# Antibody replacements at the surface of a DUF5615 domain protein

A phenylalanine on one of the target's helices marks this site, with a beta strand nearby and lysines and arginines around it. The target is a DUF5615 domain-containing protein from the Patescibacteria group, and the binder is an antibody Fv. All structures and binding effects come from a computer model, and none is measured.

Target sequence: MKFIADENLGIRVPKYLKSLGFDIVAVKEIAQGRLDADILDIANKEQRILITLDKDFGELVFKQKLIHSGVILLRLKDESVENKEKVLLRELKSKKKFENKFTVISDPKKGRITSQ

Starting design: VH: QVQLVQSGAEVKKPGSSVKVSCKASGGTLDDDAIGWVRQAPGQGLEWVGSVFPVLDVTNYARKFQGRVTITADKSSNIAYMELTSLRFEDTAVYYCARMKSAGYTVSDPDDDDYKDVWGQGTTVTVSS VL: QSALTQPPSASGSPGQSVTISCTGTYNDVGIYSDFSWYQQHAGKVPKLMIFEDSERPSGVPDRFSGSKSGNTASLTVSGLQAEDEADYYCSSIDIRDITLVFGGGTKLTVL

The two are predicted to dock like this:
């Protein structure tokens, strides 16, 4: 699977994932300042799954019907770099498929049972 | 553990409207997409549309564009489908569902269960 | 008509294997999107059996398997049991307008 990280992910998260062997590029390095529709087109042209924090990509995909090769939307209460890295690594190492899908990764709906 | 409980059967005249409710119970109508699927008597499954509460968007089958409105109210845990200008051909069982196969999914890092959830269905009969 | 074509019926004897096919239009449905399979017993709600071409939700027996080749998905039911008698629907995404499509359904009879 090939990925592209939107500007709102910063540079640390894609750099970390790339250091672990993931095929990921950052928008800041190739397309800084582009409109969201242009970013989605670039991602699709290279058959890359877009990773973003911007829910407005949902409107582009489902309302405006723009073609994509996959979108991962992060919606985490803890938006620290460390938590984004932890969550993304867990999801990307799973057997889940992200190609040609719109996937929302959010906080757990139910907490763990406390150790008592 | 989540169950979707739908409103009761309805009998409607042609040209009228119907609004079907779908309430999440045993959990919340959280970030998951709610799809609506109908099945006419003796026929197959047909997708009507979906609402994506996280994204604040809806997606409708082309056949229903302009006649259907799908909404979700996260505060009440209820999704709605309203179909207007009813025709005899709209007689069907209408299901709401949380569907993993709709090209949209919500992934929970602590919950890896990919089950869909279906409401019990609401029979809508269009009769004069 | 549906953009996904299934045979209207299939049958097998207990213990045998049956394969149900689902074929989409080229490049619009199936090739670039995943197939799913639903089981529906008479008078019951549909149940997801296969998603992402070959994955099973928890609680679905491993005698249900899915595969895809080009624009054709296959559901294989091995070790047929009487309770497998049901209608089976494939589904996928039409990439032209990002819409969900169901096949016309296959009635599986266990002889």
């Amino acid at each position: 699977m090939k990925f592209i990280a939107d500007e709102n992910l910063g540079i640390r998260v894609p750099k970390y994932l790339k250091s672990l062997g993931f095929d990921i590029v950052a928008v800041k390095e190739i397309a800084q300042g582009r409109l969201d529709a242009d970013i989605l087109d670039i991602a699709n042209k290279e058959q890359r799954i877009l990773i973003t924090l911007d829910k407005d990509f949902g409107e582009l995909v489902f309302k405006q019907k723009l073609i994509h090769s996959g979108v991962i939307l992060l919606r985490l209460k803890d938006e620290s770099v460390e938590n984004k890295e932890k969550v993304l690594l867990r999801e990307l190492k799973s057997k889940k498929k992200f190609e040609n899908k719109f996937t929302v990764i959010s906080d757990p709906k139910k907490g763990r049972i406390t150790s008592q | 553990q989540v169950q979707l409980v739908q409103s009761g059967a309805e009998v409607k005249k042609p040209g009228s409207s119907v609004k079907v409710s779908c309430k999440a119970s045993g959990g919340t109508l959280d970030d998951d997409a709610i799809g609506w699927v109908r099945q006419a008597p003796g026929q197959g499954l047909e997708w009507v549309g979906s609402v994506f509460p996280v994204l604040d968007v809806t997606n409708y089958a082309r056949k229903f564009q302009g006649r259907v409105t799908i909404t979700a109210d996260k505060s009440s845990n209820i999704a709605y489908m309203e179909l207007t200008s009813l025709r005899f051909e709209d007689t069907a069982v209408y299901y709401c569902a949380r569907m993993k196969s709709a090209g949209y999914t919500v992934s929970d890092p602590d919950d890896d269960d990919y089950k869909d959830v279906w409401g019990q269905g609401t029979t809508v009969t269009v009769s004069s | 008509q549906s953009a996904l074509t299934q045979p209207p019926s299939a049958s097998g004897s207990p213990g045998q294997s049956v394969t149900i096919s689902c074929t989409g239009t080229y490049n619009d449905v199936g090739i670039y999107s995943d197939f799913s399979w639903y089981q529906q017993h008479a008078g019951k709600v549909p149940k997801l059996m296969i998603f992402e071409d070959s994955e099973r939700p928890s609680g679905v027996p491993d005698r249900f398997s899915g595969s895809k080749s080009g624009n054709t998905a296959s559901l294989t039911v091995s070790g047929l049991q009487a309770e497998d008698e049901a209608d089976y629907y494939c589904s996928s995404i039409d990439i032209r307008d990002i819409t969900l499509v169901f096949g016309g359904g296959t009635k599986l009879t266990v002889l």

Antibody residues are labelled heavy or light and numbered sequentially along each chain. Initially, heavy CDR-H2 covers target Phe62, CDR-H3 pairs its backbone with the strand from target Phe102 to Ser106, and light-chain acids meet target lysines. Each trial modifies the best design so far and is compared with it.

## Heavy Asp111Ser and Asp112Thr

Heavy Asp111Ser with Asp112Thr rates as neutral for predicted binding. In CDR-H3, heavy Thr112 gives up the aspartate's salt bridge to target Lys96, which heavy Ser111 only grazes. That bridge appears dispensable here. The starting design stays.

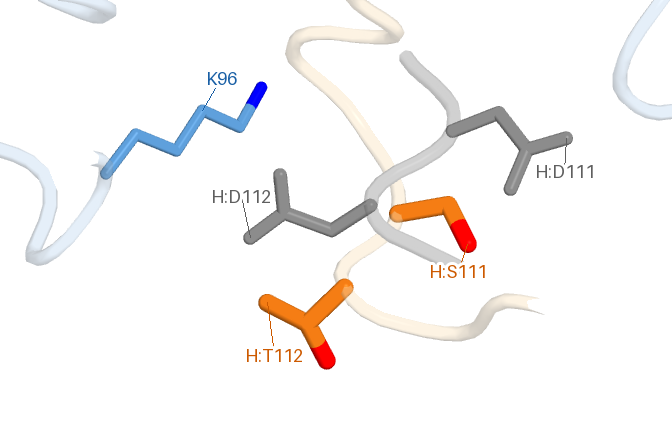
Heavy Asp111Ser and Asp112Thr near target Lys96, with old side chains gray, new ones orange and target residues blue. Here and below, any dashes link polar atoms that lie close in one sampled model; the text goes by what most predictions agree on, which may be fewer bonds.

## Heavy Asp30Glu and Asp110Met

Heavy Asp30Glu with Asp110Met: essentially no change in predicted binding. Methionine cannot keep the salt bridge to target Arg90 but still rests against target Pro108. Heavy Glu30, in CDR-H1, merely brushes target Lys109. Neither replacement is kept.

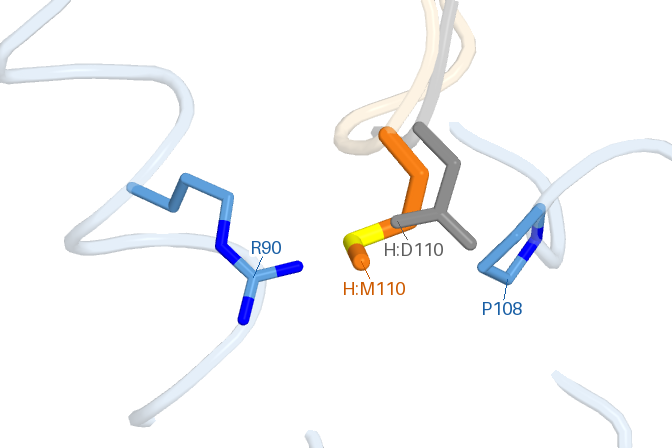
Heavy Asp110Met with target Arg90 and Pro108.

## Heavy Tyr104Asp and Thr105Asn

The modelled binding of the heavy Tyr104Asp and Thr105Asn variant falls far below that of the best design so far. Heavy Tyr104 normally lies against target Phe62, Phe102 and Val104, while heavy Thr105 hydrogen-bonds to the strand backbone. The variant cannot be placed reliably and is dropped. A charge in this hydrophobic patch is plausibly costly, although either replacement could be responsible.

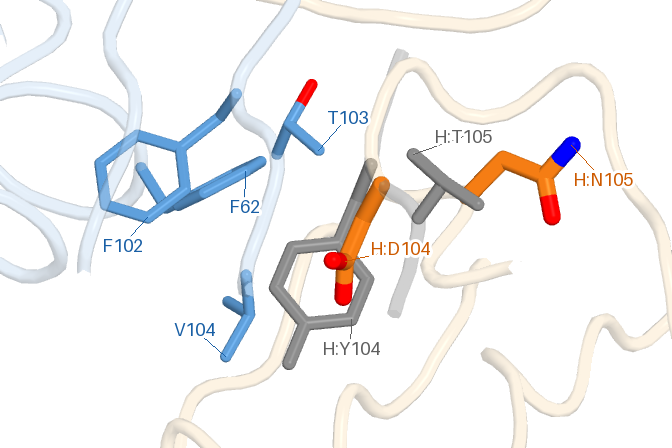
Heavy Tyr104Asp and Thr105Asn with target Phe62, Phe102, Thr103 and Val104.

## Heavy Leu55Phe and Tyr114Phe

Per the model, heavy Leu55Phe with Tyr114Phe probably enhances recognition of the target. In CDR-H2, heavy Phe55 retains leucine's contacts with target Gly58, Phe62 and Phe102 and also reaches target Lys55 and Leu73. Heavy Phe114 loses the tyrosine's contact with target Lys96. Fuller packing by the ring at heavy 55 is a plausible, unisolated explanation. Both replacements carry forward.

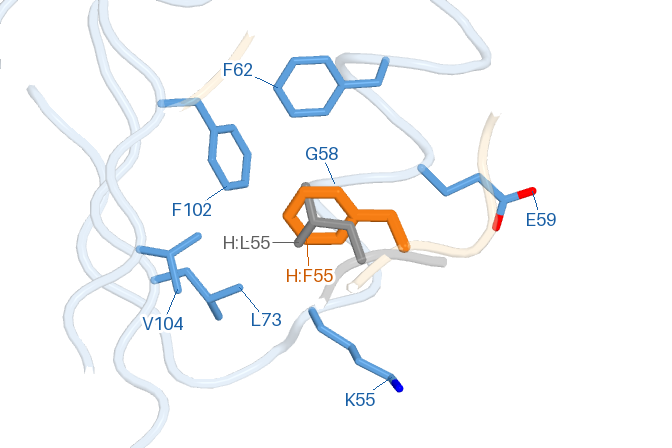
Heavy Leu55Phe among target Lys55, Gly58, Phe62, Leu73 and Phe102.

## Heavy Asp31Glu and Phe55Leu

Heavy Asp31Glu with Phe55Leu is expected to leave binding about as it is. Leucine withdraws from target Lys55 and Leu73, and the salt bridge from heavy 31 moves from target Arg75 to Lys109. New packing by heavy Val54 and Asn59 may compensate, but the result leaves the ring's advantage uncertain. Neither is retained.

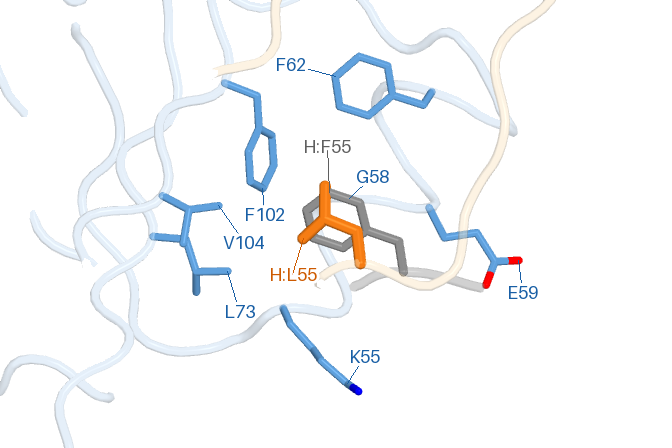
Heavy Phe55Leu with target Lys55, Phe62, Leu73 and Phe102.

## Heavy Asp110Gln and light Asp97Gly

Evaluated computationally, heavy Asp110Gln with light Asp97Gly neither helps nor hurts binding appreciably. Glutamine forfeits the salt bridge to target Arg90, which again seems unnecessary. In CDR-L3, light Gly97 preserves the hydrogen bond to target Lys65, since that bond uses the antibody's backbone. The pair is not adopted.

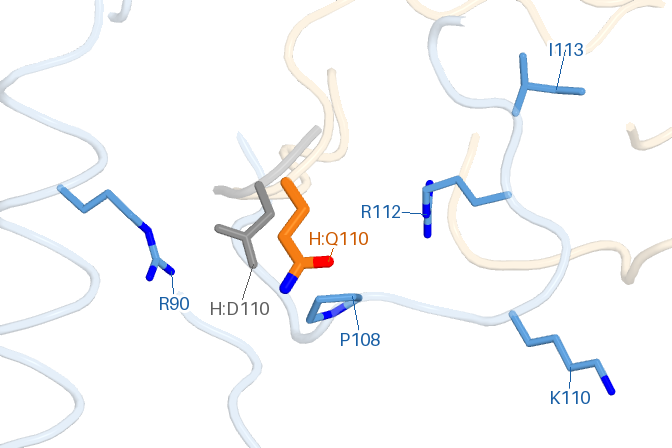
Heavy Asp110Gln near target Arg90, Pro108 and Arg112.

## Heavy Gly26Trp and Asp108Glu

Heavy Gly26Trp with Asp108Glu rates as a gain for predicted binding. Heavy 26 has no lasting target contact before or after. Heavy Glu108 keeps a backbone hydrogen bond to target Lys96 but leaves target Pro108 and Lys109, and heavy Asp32 now pairs with that Lys109. These contacts do not clearly explain the gain. Both replacements carry forward.

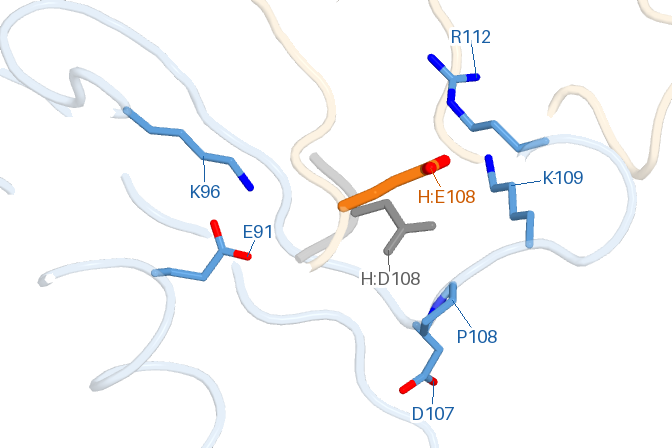
Heavy Asp108Glu with target Lys96, Pro108 and Lys109.

## Heavy Phe52Tyr and light Ile98Leu

Heavy Phe52Tyr with light Ile98Leu: a weaker predicted binder. Both positions still contact target Phe62, but neighbouring light Asp97 loses its backbone hydrogen bond to target Lys65. The fit here may be sensitive to an added hydroxyl or altered branching. The pair is discarded.

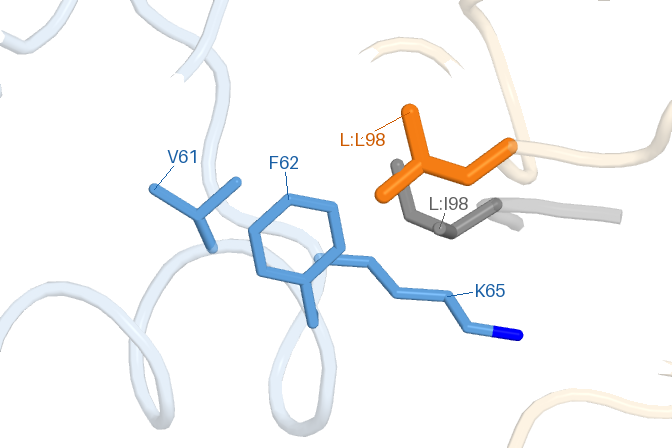
Light Ile98Leu beside target Val61, Phe62 and Lys65.

## Heavy Gly103Asp and Tyr104Gly

The heavy Gly103Asp and Tyr104Gly variant greatly underperforms the best design so far in modelled binding. Heavy Asp103 adds a hydrogen bond to target His68, but heavy Gly104 has no side chain to cover target Phe62, Phe102 and Val104. Together with the earlier aspartate variant, this suggests that the patch needs a large hydrophobic partner. Neither replacement is kept.

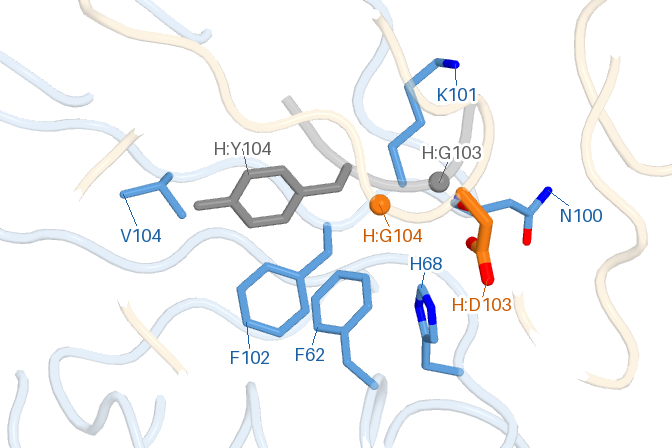
Heavy Gly103Asp and Tyr104Gly with target Phe62, His68, Phe102 and Val104.

## Heavy Ala102Tyr and Pro109Gln

Per the model, heavy Ala102Tyr with Pro109Gln probably leaves recognition intact. Heavy 102 remains marginal to the interface. Heavy Gln109 trades proline's packing on target Arg90 for contact with target Val87 and hydrogen bonds to target Arg90 and Asp107, while heavy Asp32 loses its salt bridge. The exchanges may cancel, and the pair is set aside.

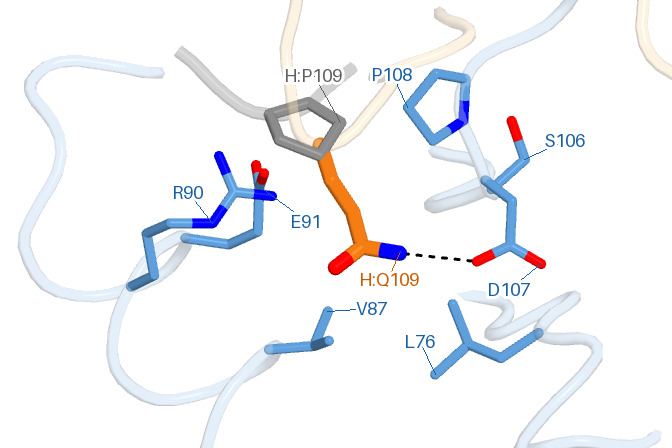
Heavy Pro109Gln with target Val87, Arg90, Asp107 and Pro108.

## Heavy Ser107Tyr and Lys115Glu

Heavy Ser107Tyr with Lys115Glu is expected to improve binding. Heavy Tyr107 exchanges serine's hydrogen bonds to target Glu91 and Lys96 for packing against target Lys96, Thr103 and Ile105, while preserving backbone pairing with target Val104 and Ser106. The ring plausibly buries more nonpolar surface. Heavy Glu115 hardly reaches the target, though its negative charge might suit this basic site. Both carry forward.

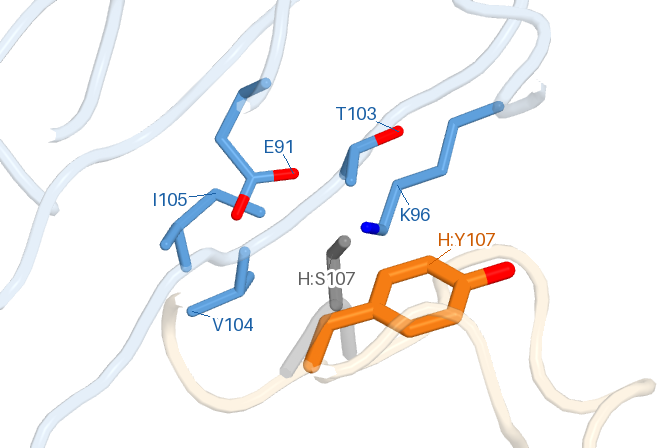
Heavy Ser107Tyr with target Glu91, Lys96, Thr103 and Ile105.

## Heavy Thr105Ile and light Glu52Arg

Evaluated computationally, heavy Thr105Ile with light Glu52Arg hurts binding severely. The antibody shifts position, and heavy Ile105 meets target Phe62 instead of pairing with the strand. In CDR-L2, light Arg52 loses the salt bridge to target Lys101 and lies against target Lys96. Charge repulsion or the bulkier isoleucine could drive the shift. Both are discarded.

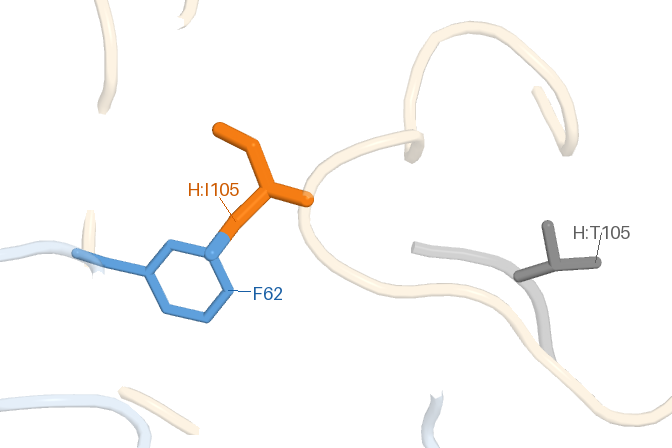
Heavy Thr105Ile near target Phe62, with the old binder laid onto the new pose.

## Heavy Asp110Gly and light Ile95Arg

Heavy Asp110Gly with light Ile95Arg rates as an improvement in predicted binding. Heavy Gly110 drops the salt bridge but hydrogen-bonds through its backbone to target Glu91 as well as Arg90, perhaps aided by glycine's flexibility. Light Arg95 reaches where isoleucine did not, hydrogen-bonding to target Asn100 and the backbone of target His68. Either could contribute, and both carry forward.

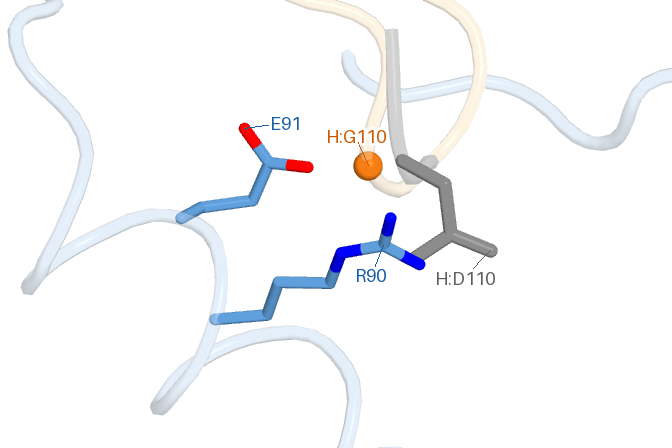
Heavy Asp110Gly beside target Arg90 and Glu91.

## Heavy Phe55Leu and Glu108Asp

Heavy Phe55Leu with Glu108Asp: a much weaker predicted binder. Leucine again loses target Lys55 and Leu73, whereas heavy Asp108 gains a salt bridge to target Arg112. Since leucine was tolerated earlier, the loss may depend on the aspartate or on intervening changes. The pair is dropped.

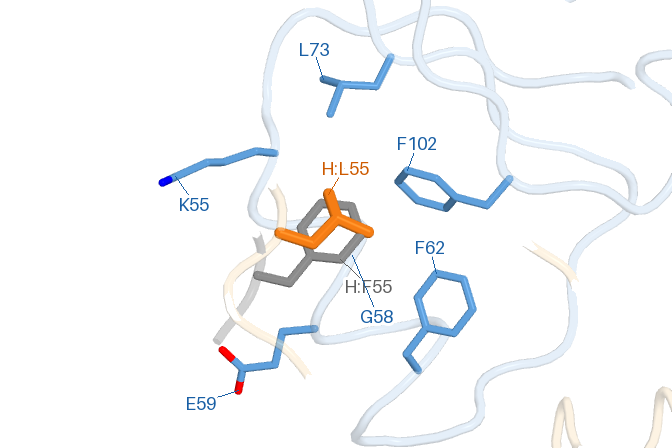
Heavy Phe55Leu among target Lys55, Gly58, Phe62 and Leu73.

## Heavy Thr105Ser and Glu108Tyr

The heavy Thr105Ser and Glu108Tyr variant parallels the best design so far in modelled binding. Serine, small and hydroxyl-bearing like threonine, preserves the backbone pairing with target Phe102 and Val104. Heavy Tyr108 extends beyond target Pro108 to Asp107 and Arg112 without evident benefit. Neither is adopted.

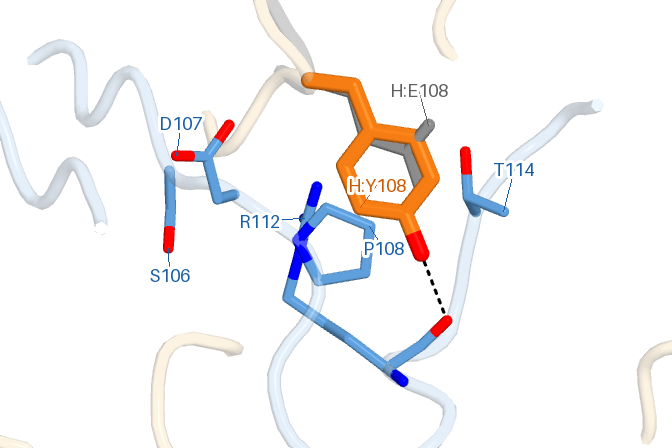
Heavy Glu108Tyr with target Asp107, Pro108 and Arg112.

## Heavy Phe55Lys and Tyr107Ser

Per the model, heavy Phe55Lys with Tyr107Ser probably impairs recognition greatly. Heavy Lys55 abandons the hydrophobic patch for salt bridges to target Asp56 and Glu59. Heavy Ser107 recovers its hydrogen bonds but loses the packing on target Lys96, Thr103 and Ile105. These polar contacts seem poor substitutes for the rings, and both replacements are discarded.

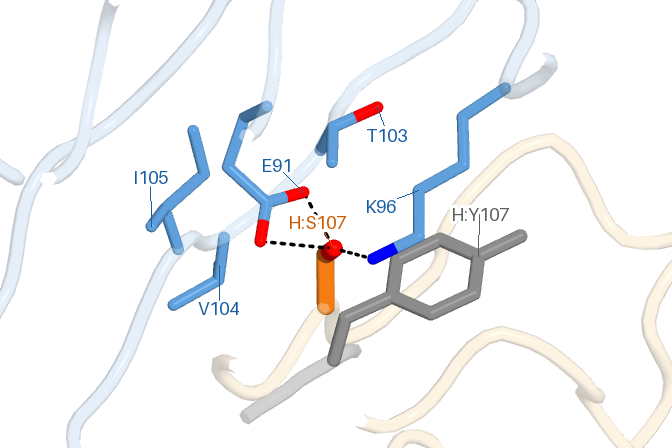
Heavy Tyr107Ser with target Glu91, Lys96, Thr103 and Ile105.

## Heavy Phe55Leu and light Arg95Trp

Heavy Phe55Leu with light Arg95Trp is expected to weaken binding greatly. Leucine keeps most of the ring's contacts but misses target Leu73. Light Trp95 still lies against target Asn100, without arginine's hydrogen bonds to it and to target His68. Both losses may matter, and neither replacement is kept.

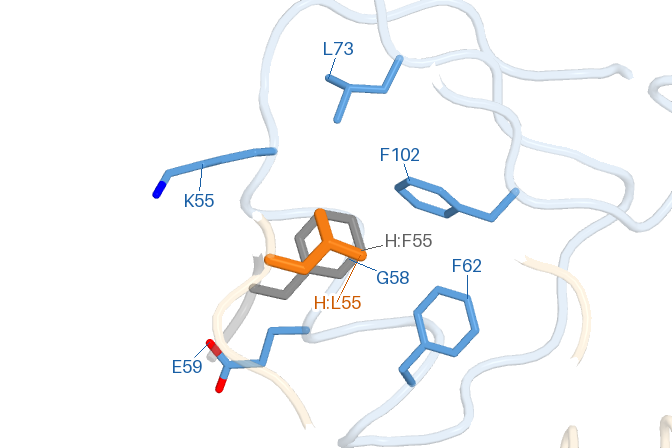
Heavy Phe55Leu with target Phe62, Leu73 and Phe102.

## What the target asks of a binder

The best design overall carries heavy Gly26Trp, Leu55Phe, Ser107Tyr, Asp108Glu, Asp110Gly, Tyr114Phe and Lys115Glu, plus light Ile95Arg. Its interface is confidently modelled, and it is predicted to bind far better than the starting design.

Final design: VH: QVQLVQSGAEVKKPGSSVKVSCKASWGTLDDDAIGWVRQAPGQGLEWVGSVFPVFDVTNYARKFQGRVTITADKSSNIAYMELTSLRFEDTAVYYCARMKSAGYTVYEPGDDDFEDVWGQGTTVTVSS VL: QSALTQPPSASGSPGQSVTISCTGTYNDVGIYSDFSWYQQHAGKVPKLMIFEDSERPSGVPDRFSGSKSGNTASLTVSGLQAEDEADYYCSSIDRRDITLVFGGGTKLTVL

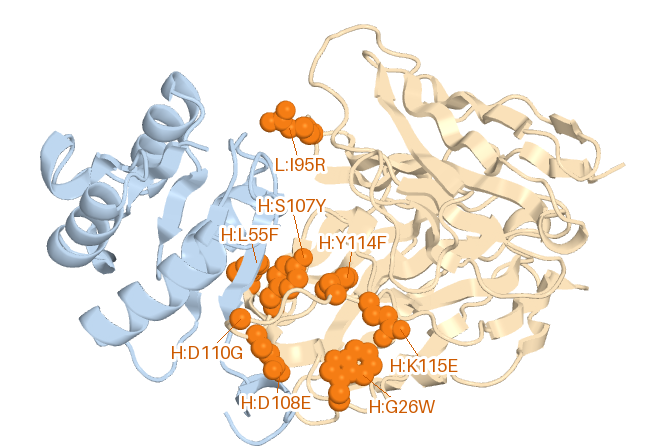
The final complex, with the target pale blue, the binder pale orange and side chains that differ from the start as orange spheres.

Because replacements come in pairs, individual preferences are inferences. The predictions favor aromatic cover around target Phe62 and Phe102, supplied by heavy Phe52, Phe55 and Tyr104 with light Ile98 alongside. Leucine at heavy 55 is tolerated only in some combinations. They also favor CDR-H3 backbone pairing along the target strand, with threonine or serine at heavy 105 and tyrosine at heavy 107.

At the rim, the favored design has an acid at light 52 facing target Lys101, arginine at light 95 bonding to target His68 and Asn100, and glycine at heavy 110. Salt bridges from heavy 110 and 112 appear optional. The predictions argue against charge at heavy 55 or 104, removal of the heavy 104 side chain, and combinations that disrupt the strand pairing or reverse the charge at light 52.